Fitting a nanobody to a YbaB/EbfC family protein

A binder at this site has to cover greasy helical surfaces without stranding the charged and polar side chains among them. The target was a YbaB/EbfC family DNA-binding protein from Actinomycetes, and the binder was a nanobody. None of these binders was made or tested, so all structures and binding effects are predictions.

Target sequence: MVDVMGRTPEEFEEMLNAQIAEAERKAAAMNEFVATLESARVTGFDSRREVEVEVNQEGTMTRVSIDDEALEGSTSDLEEAIMEAYSDAGKNMSRFLREQGHRQFGGGDSAMGEFVDQISSRLEQLGR

Starting nanobody: EVQLVESGGGLVQAGGSLRLSCVASGITLGSYMMAWYRQPPGNERDWVATIMRLGTFYADSVKGRFTVSRDNAKNTLYLQMNSLEPEDTATYYCWDLRRNIWGQGTLVTVSS

In silico complex, binder last:
Amino acid sequence: MVDVMGRTPEEFEEMLNAQIAEAERKAAAMNEFVATLESARVTGFDSRREVEVEVNQEGTMTRVSIDDEALEGSTSDLEEAIMEAYSDAGKNMSRFLREQGHRQFGGGDSAMGEFVDQISSRLEQLGR
Amino acid sequence: EVQLVESGGGLVQAGGSLRLSCVASGITLGSYMMAWYRQPPGNERDWVATIMRLGTFYADSVKGRFTVSRDNAKNTLYLQMNSLEPEDTATYYCWDLRRNIWGQGTLVTVSS
Repeated sequence: MVDVMGRTPEEFEEMLNAQIAEAERKAAAMNEFVATLESARVTGFDSRREVEVEVNQEGTMTRVSIDDEALEGSTSDLEEAIMEAYSDAGKNMSRFLREQGHRQFGGGDSAMGEFVDQISSRLEQLGR
Repeated sequence: EVQLVESGGGLVQAGGSLRLSCVASGITLGSYMMAWYRQPPGNERDWVATIMRLGTFYADSVKGRFTVSRDNAKNTLYLQMNSLEPEDTATYYCWDLRRNIWGQGTLVTVSS
């Protein structure tokens, strides 16, 4: 009726089924997070909001948009605005990924949470 | 058909080194996100390292001892493991994050 550990066959089966269900839930959350990463696009601006930069989850610039007002300064001013917008986009992507990681994996108690924190920290350094 | 096949596992003495390989077929690795995970006996699968365009990233438990790298000409991901400890004993898996594809694993046993 019980194994050497005191478990009935029914208790052992329930334990195995719970482990399988948890593994399936983790796999589903991971798949949703990966899909979110692949499609993620986030923008940032310089302090005057005259330059906009879009980045993907790997920090690649996918678009730059420059208002005519940004052209009224020196080329150094424009260069700084572009780098500032890129840095801002990185911070915004970091925030987005942390929010998605929290929603999918719950508050950083998993190996995936550790990865999300590290990639997010790296994105906060873009433009530097 | 997309497959990831790990190799290079085996028995090694504590303090030793191993290099794991993960060969991809049916896809080109390129600069896509790839990771190494490990599953110690009787425990959950733990993250070890990730390589992506943004850089390389490591779990605190392996930082400084393990190095992930990629050889695109061979379509292969590597994990160089140095200063191995008995706690590193696990089955090691590679993972293509973009496609959510796992390899079958290679066993590493570190004896004291």

Numbering is sequential along each chain, not an antibody scheme. Each round made one substitution in the parent sequence, meaning the best design so far.

Round 1 made N100S in CDR3, where Asn100 hydrogen-bonded to target Asn31. The substitution was predicted to neither help nor hurt binding. Serine hardly reached Asn31, but new packing elsewhere may have compensated. Asn100 stayed.

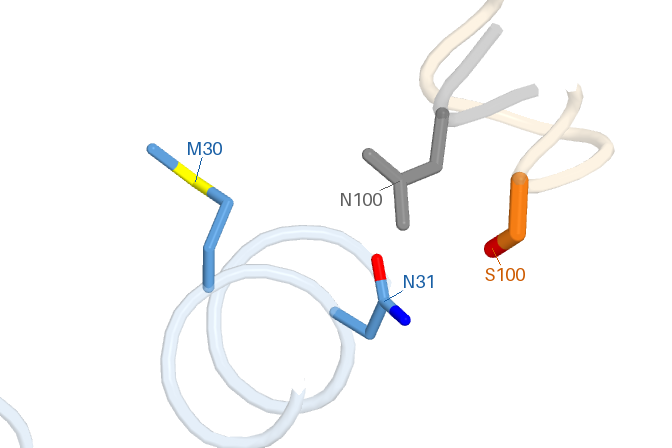
N100S beside target Met30 and Asn31, with the old side chain gray, the new one orange and target residues blue. These views use one predicted model apiece and draw its polar contacts as dashes; only those that persist from model to model count as bonds in the text.

Round 2 made M33Y in CDR1, where Met33 grazed target Glu58 and Phe115. The predicted outcome was a looser binder than the parent sequence. No reliable pose emerged, so crowding by the rigid ring was only a guess.

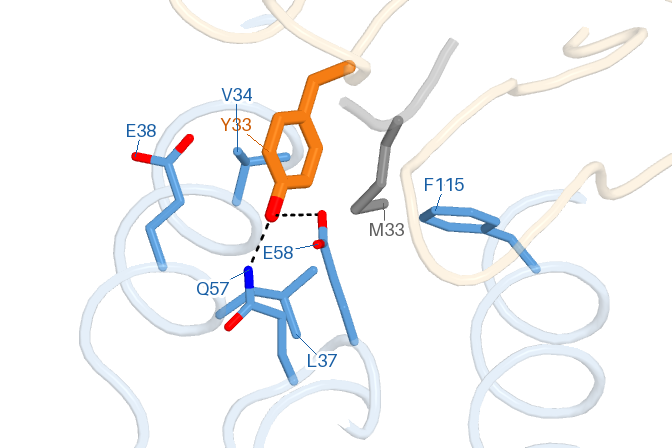
M33Y among target Val34, Leu37, Glu58 and Phe115.

Round 3 made F57Y in CDR2, where Phe57 lay against target Gln118, Ile119 and Arg122. This variant was expected to bind far worse. Its placement was uncertain, but burying a hydroxyl without a partner could have been costly.

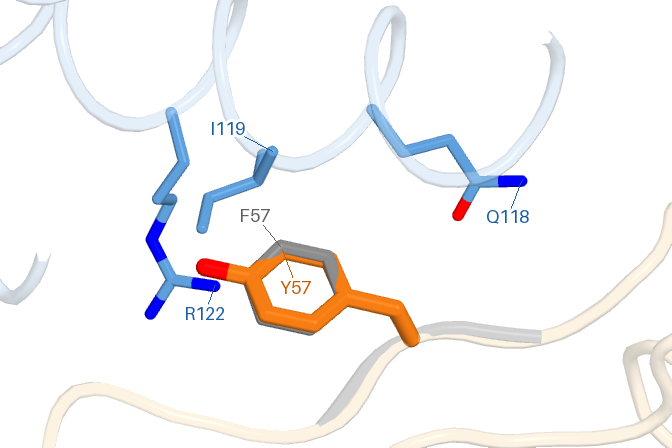
F57Y overlaid on the parent's pose, near target Gln118, Ile119 and Arg122.

Round 4 made M52V in CDR2, where Met52 rested against target Glu58, Phe115 and Ile119. The computed verdict was strongly detrimental. There was no dependable pose, though short, branched valine plausibly lacked the reach to span those residues.

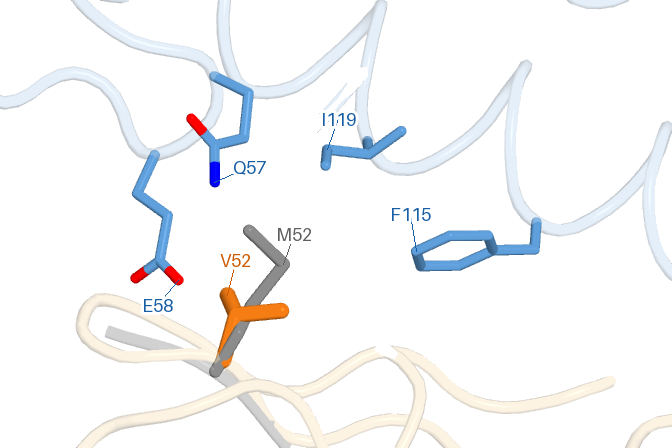
M52V overlaid on the parent's pose, near target Glu58, Phe115 and Ile119.

Round 5 made Y58N in CDR2, where the backbone of binder Tyr58 hydrogen-bonded to target Gln118. The substitution hurt predicted binding and left the pose unresolved. Asparagine offers the same backbone, so that bond did not explain the loss.

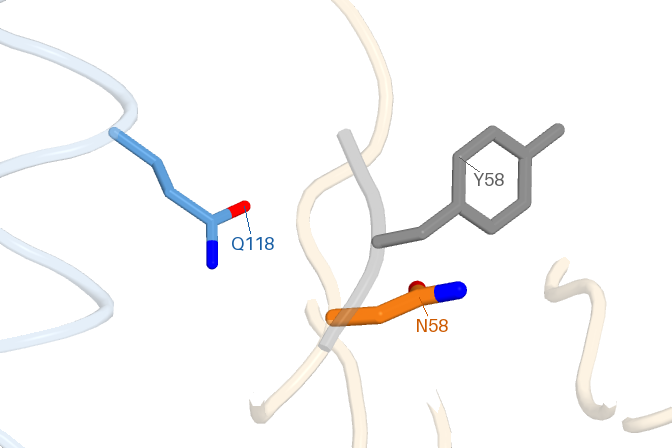
Y58N beside target Gln118.

Round 6 made L54K in CDR2. Leu54 contacted target Arg122 and Leu123, and its backbone hydrogen-bonded to that arginine. The prediction was a looser binder, with no trustworthy placement. Putting a positive charge beside arginine while giving up hydrophobic contact was a plausible cause.

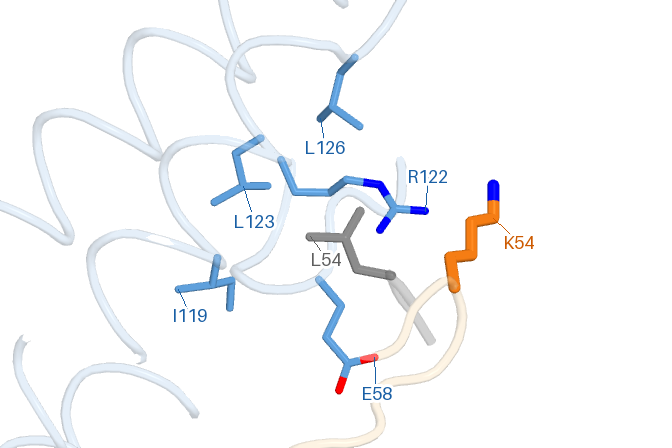
L54K overlaid on the parent's pose, near target Arg122, Leu123 and Leu126.

Round 7 made F57R, again replacing the ring that met target Gln118, Ile119 and Arg122. As modelled, this variant bound far worse. The geometry was uncertain, but a cation probably suited neither greasy Ile119 nor positive Arg122.

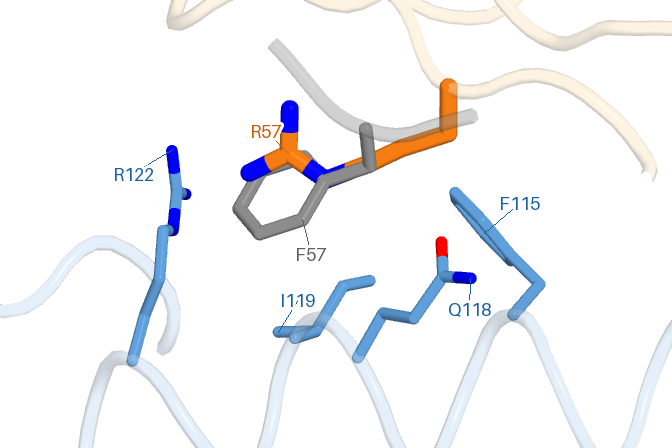
F57R near target Phe115, Gln118, Ile119 and Arg122.

Round 8 made L97S in CDR3, where Leu97 only brushed target Val34. The computed verdict was beneficial, and L97S entered the parent sequence. Serine contacted target Glu38, and framework Tyr37 and Trp47 reached target Met112, although several CDR3 contacts were lost. A small polar residue may have fitted this acidic edge better and let the nanobody settle differently.

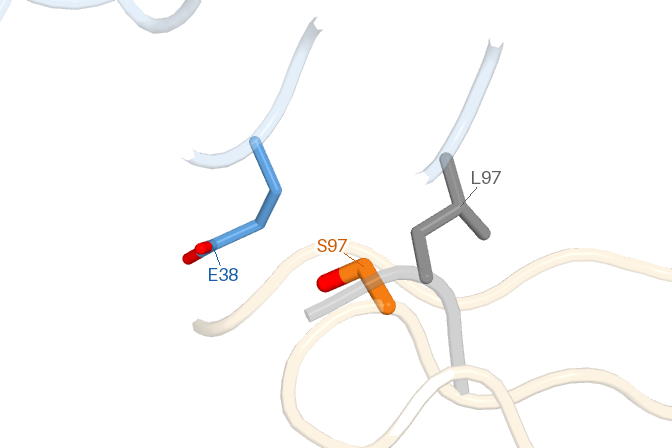
L97S beside target Glu38, with the previous binder overlaid on the new pose.

Round 9 tried M33Y in the new parent sequence, where the Met33 backbone hydrogen-bonded to target Glu58. It hurt predicted binding badly. Again no pose was convincing, and the repeat suggested that tyrosine fitted this spot poorly in either background.

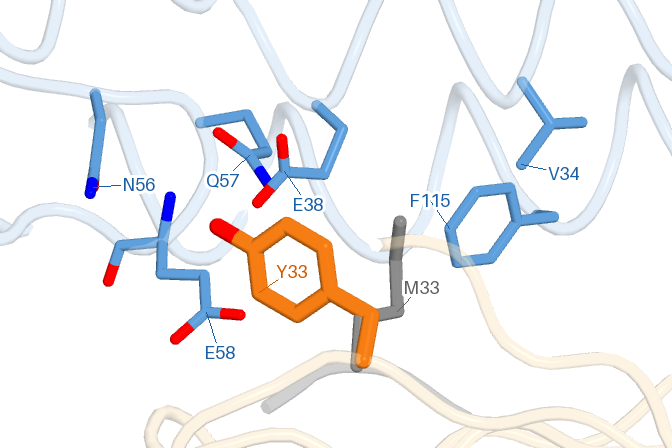
M33Y overlaid on the parent's pose, near target Val34, Glu58 and Phe115.

Round 10 made M33L, replacing the same methionine with its backbone bond to target Glu58. The expected outcome was looser binding. Leucine lacked that bond and only skimmed target Leu37, while binder Tyr37 lost target Met112. Hydrophobicity alone seemed insufficient, and methionine's slim, flexible chain may have mattered.

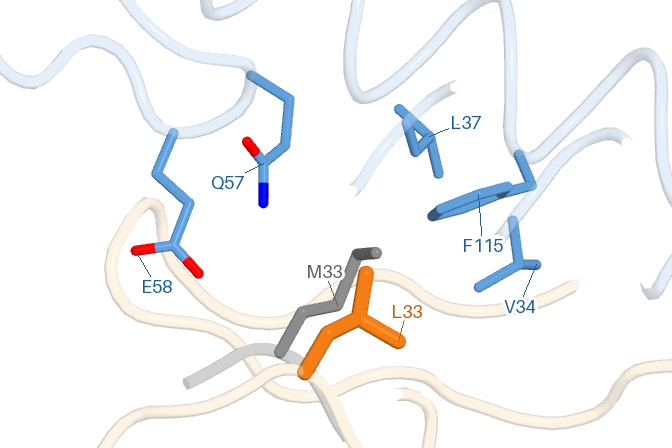
M33L among target Val34, Leu37, Glu58 and Phe115.

Round 11 made G55T in CDR2, where Gly55 had only slight contact with target Arg122. This variant was predicted to bind better and became the parent sequence. Thr55 hydrogen-bonded to target Glu58 through both backbone and side chain, and leaned against Arg122. Supplying donors to the glutamate probably outweighed the losses, which included the salt bridge from binder Glu44 to target Lys26. Threonine may also have steadied the loop.

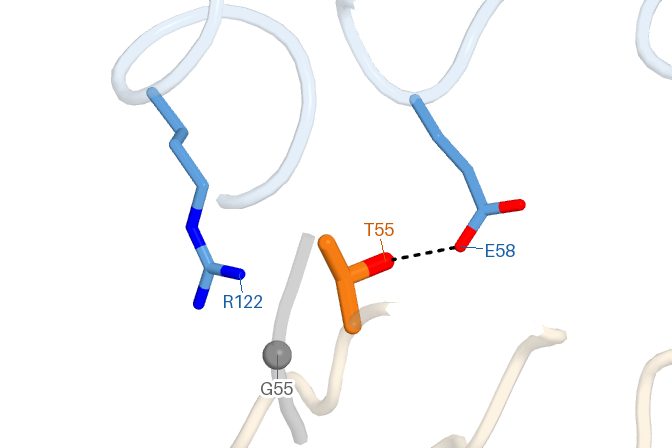
G55T beside target Glu58 and Arg122.

Round 12 made T55P, replacing the threonine that bonded to target Glu58 and touched Arg122. The computed verdict was strongly detrimental, with no reliable pose. Proline has neither a backbone NH nor a hydroxyl, so it presumably forfeited both bonds, and it may have distorted the turn.

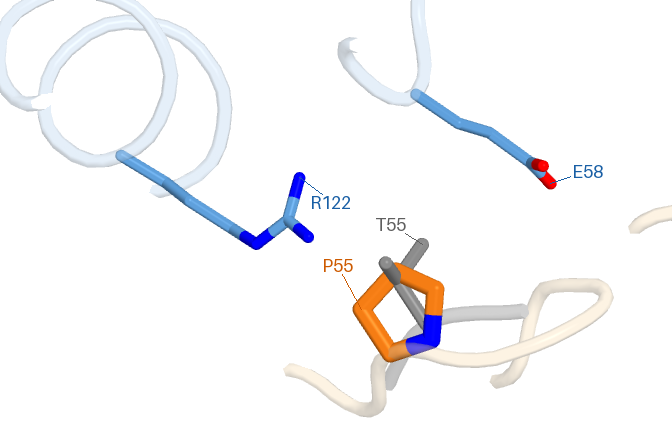
T55P beside target Glu58 and Arg122.

Round 13 made N100R. By then binder Asn100 hydrogen-bonded to target Asn31 and the backbone of target Ala27. The substitution hurt predicted binding severely and left the placement uncertain. Since serine had been tolerated in an earlier background, arginine's bulk or charge against the helix seemed a likelier cause than lost bonds alone.

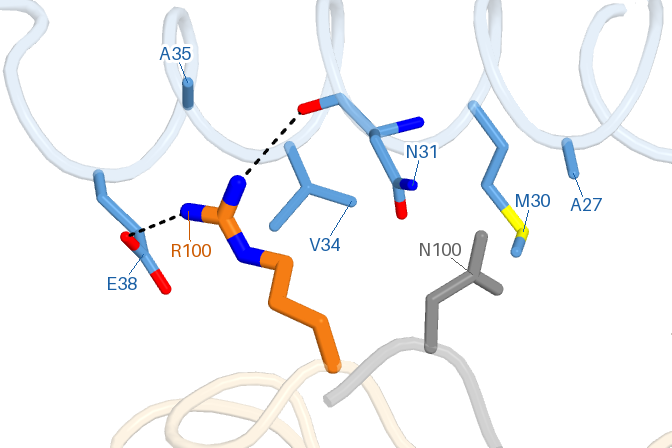
N100R near target Ala27, Met30, Asn31 and Val34.

Round 14 made S97D, where binder Ser97 now rested on target Val34. The prediction was a much looser binder. No pose could be trusted, but repulsion between aspartate and nearby target Glu38 was a reasonable explanation.

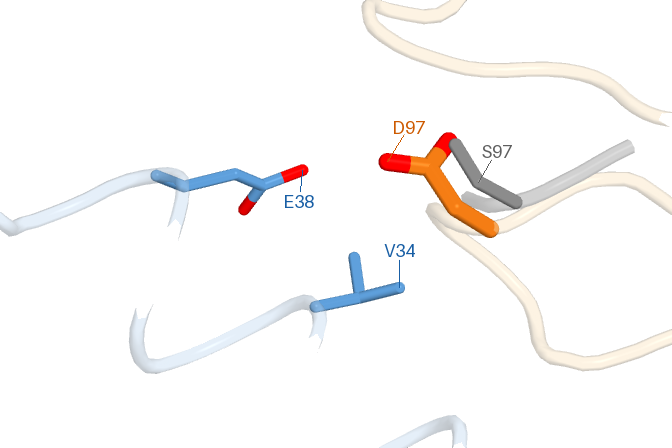
S97D beside target Val34 and Glu38.

Round 15 made F57L, where binder Phe57 now contacted target Phe115, Gln118, Ile119 and Arg122. As modelled, this variant bound better, and it became the parent sequence. Leucine kept the two hydrophobic partners, Phe115 and Ile119, and released the polar ones. Together with the tyrosine and arginine results, this suggested a preference for a compact, nonpolar side chain, even one touching less of the target.

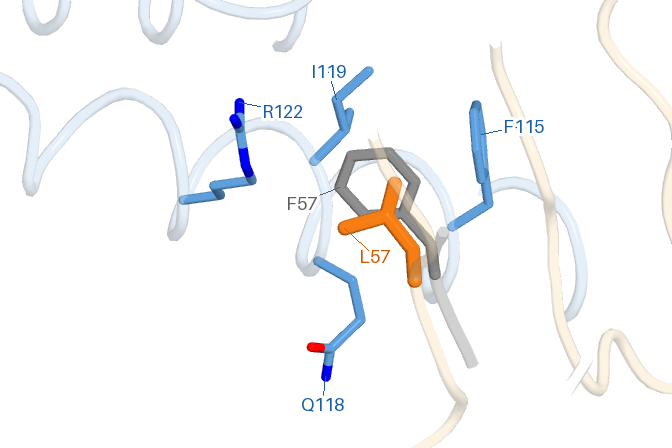
F57L near target Phe115, Gln118, Ile119 and Arg122.

Round 16 made S97T, where binder Ser97 now just grazed target Val34 and Glu38. The computed verdict was strongly detrimental. Threonine gained contact with Val34 and a backbone bond to target Asn31, but binder Trp95 lost Val34, binder Met33 lost target Leu37, and binder Asn100 lost target Ala27. The extra methyl may have displaced more valuable neighbours.

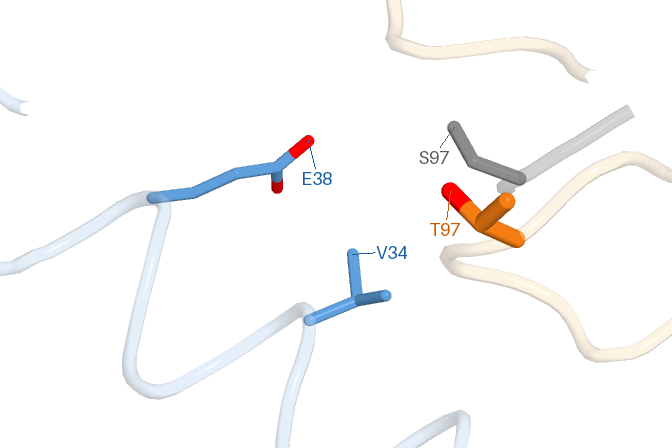
S97T beside target Val34 and Glu38.

Round 17 made W95V in CDR3, where Trp95 covered target Met30 and Val34. It hurt predicted binding greatly. Valine scarcely reached Met30, and binder Asn100 lost its bond to target Asn31. A new salt bridge from binder Arg98 to target Glu38 apparently could not replace the broad indole surface.

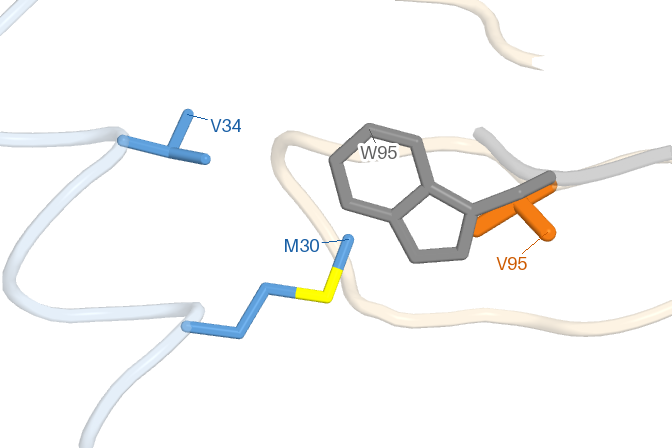
W95V beside target Met30 and Val34.

Round 18 made R53N in CDR2, where the Arg53 backbone hydrogen-bonded to target Glu58. Predicted binding was on par with the parent sequence, so Arg53 stayed. Asparagine kept the same bond, suggesting that the main chain did the work here.

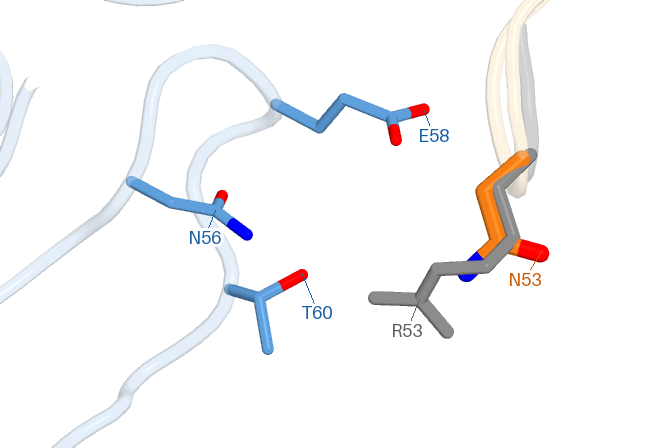
R53N near target Asn56, Glu58 and Thr60.

Round 19 made T50S in CDR2, where Thr50 sat against target Phe115. This variant was expected to bind far worse. Serine still touched Phe115, while binder Met33 shifted from target Val34 to Phe115. The missing methyl may have loosened the packing, though the contacts did not fully explain so large a loss.

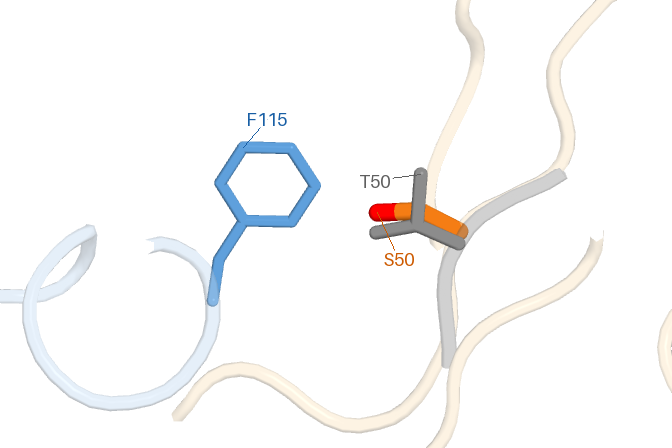
T50S beside target Phe115.

The best design came from round 15 and carried L97S, G55T and F57L. It was predicted to bind far better than the start, with a confidently modelled interface.

Final nanobody: EVQLVESGGGLVQAGGSLRLSCVASGITLGSYMMAWYRQPPGNERDWVATIMRLTTLYADSVKGRFTVSRDNAKNTLYLQMNSLEPEDTATYYCWDSRRNIWGQGTLVTVSS

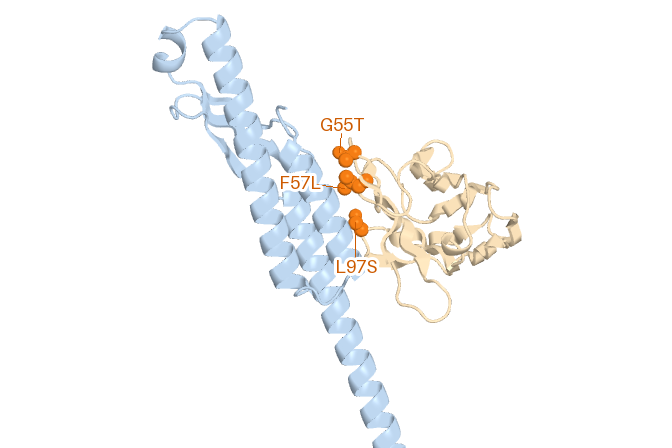
The final complex, with the target pale blue, the binder pale orange and the side chains from G55T, F57L and L97S as orange spheres.

For this target, the predictions favored closely fitted cover over two hydrophobic patches. Binder Trp47, Thr50, Met52 and Leu57 covered the helix bearing target Phe115 and Ile119, with a methyl at 50, a long flexible chain at 52 and a compact nonpolar one at 57. Flexible Met33 and broad Trp95 on the binder covered target Met30, Val34 and Leu37.

They also favored hydrogen bonds to target Glu58 from the backbone of binder residues 53 to 55 and the Thr55 hydroxyl, with Leu54 and Tyr58 retained. In CDR3 they favored small, neutral, polar residues: serine at 97, and asparagine or possibly serine at 100. The binder changes they disfavored were new charges at 54, 57, 97 or 100, tyrosine at 33 or 57, leucine at 33, proline at 55, even one extra methyl at 97, and trimming the side chains at 50, 52 or 95.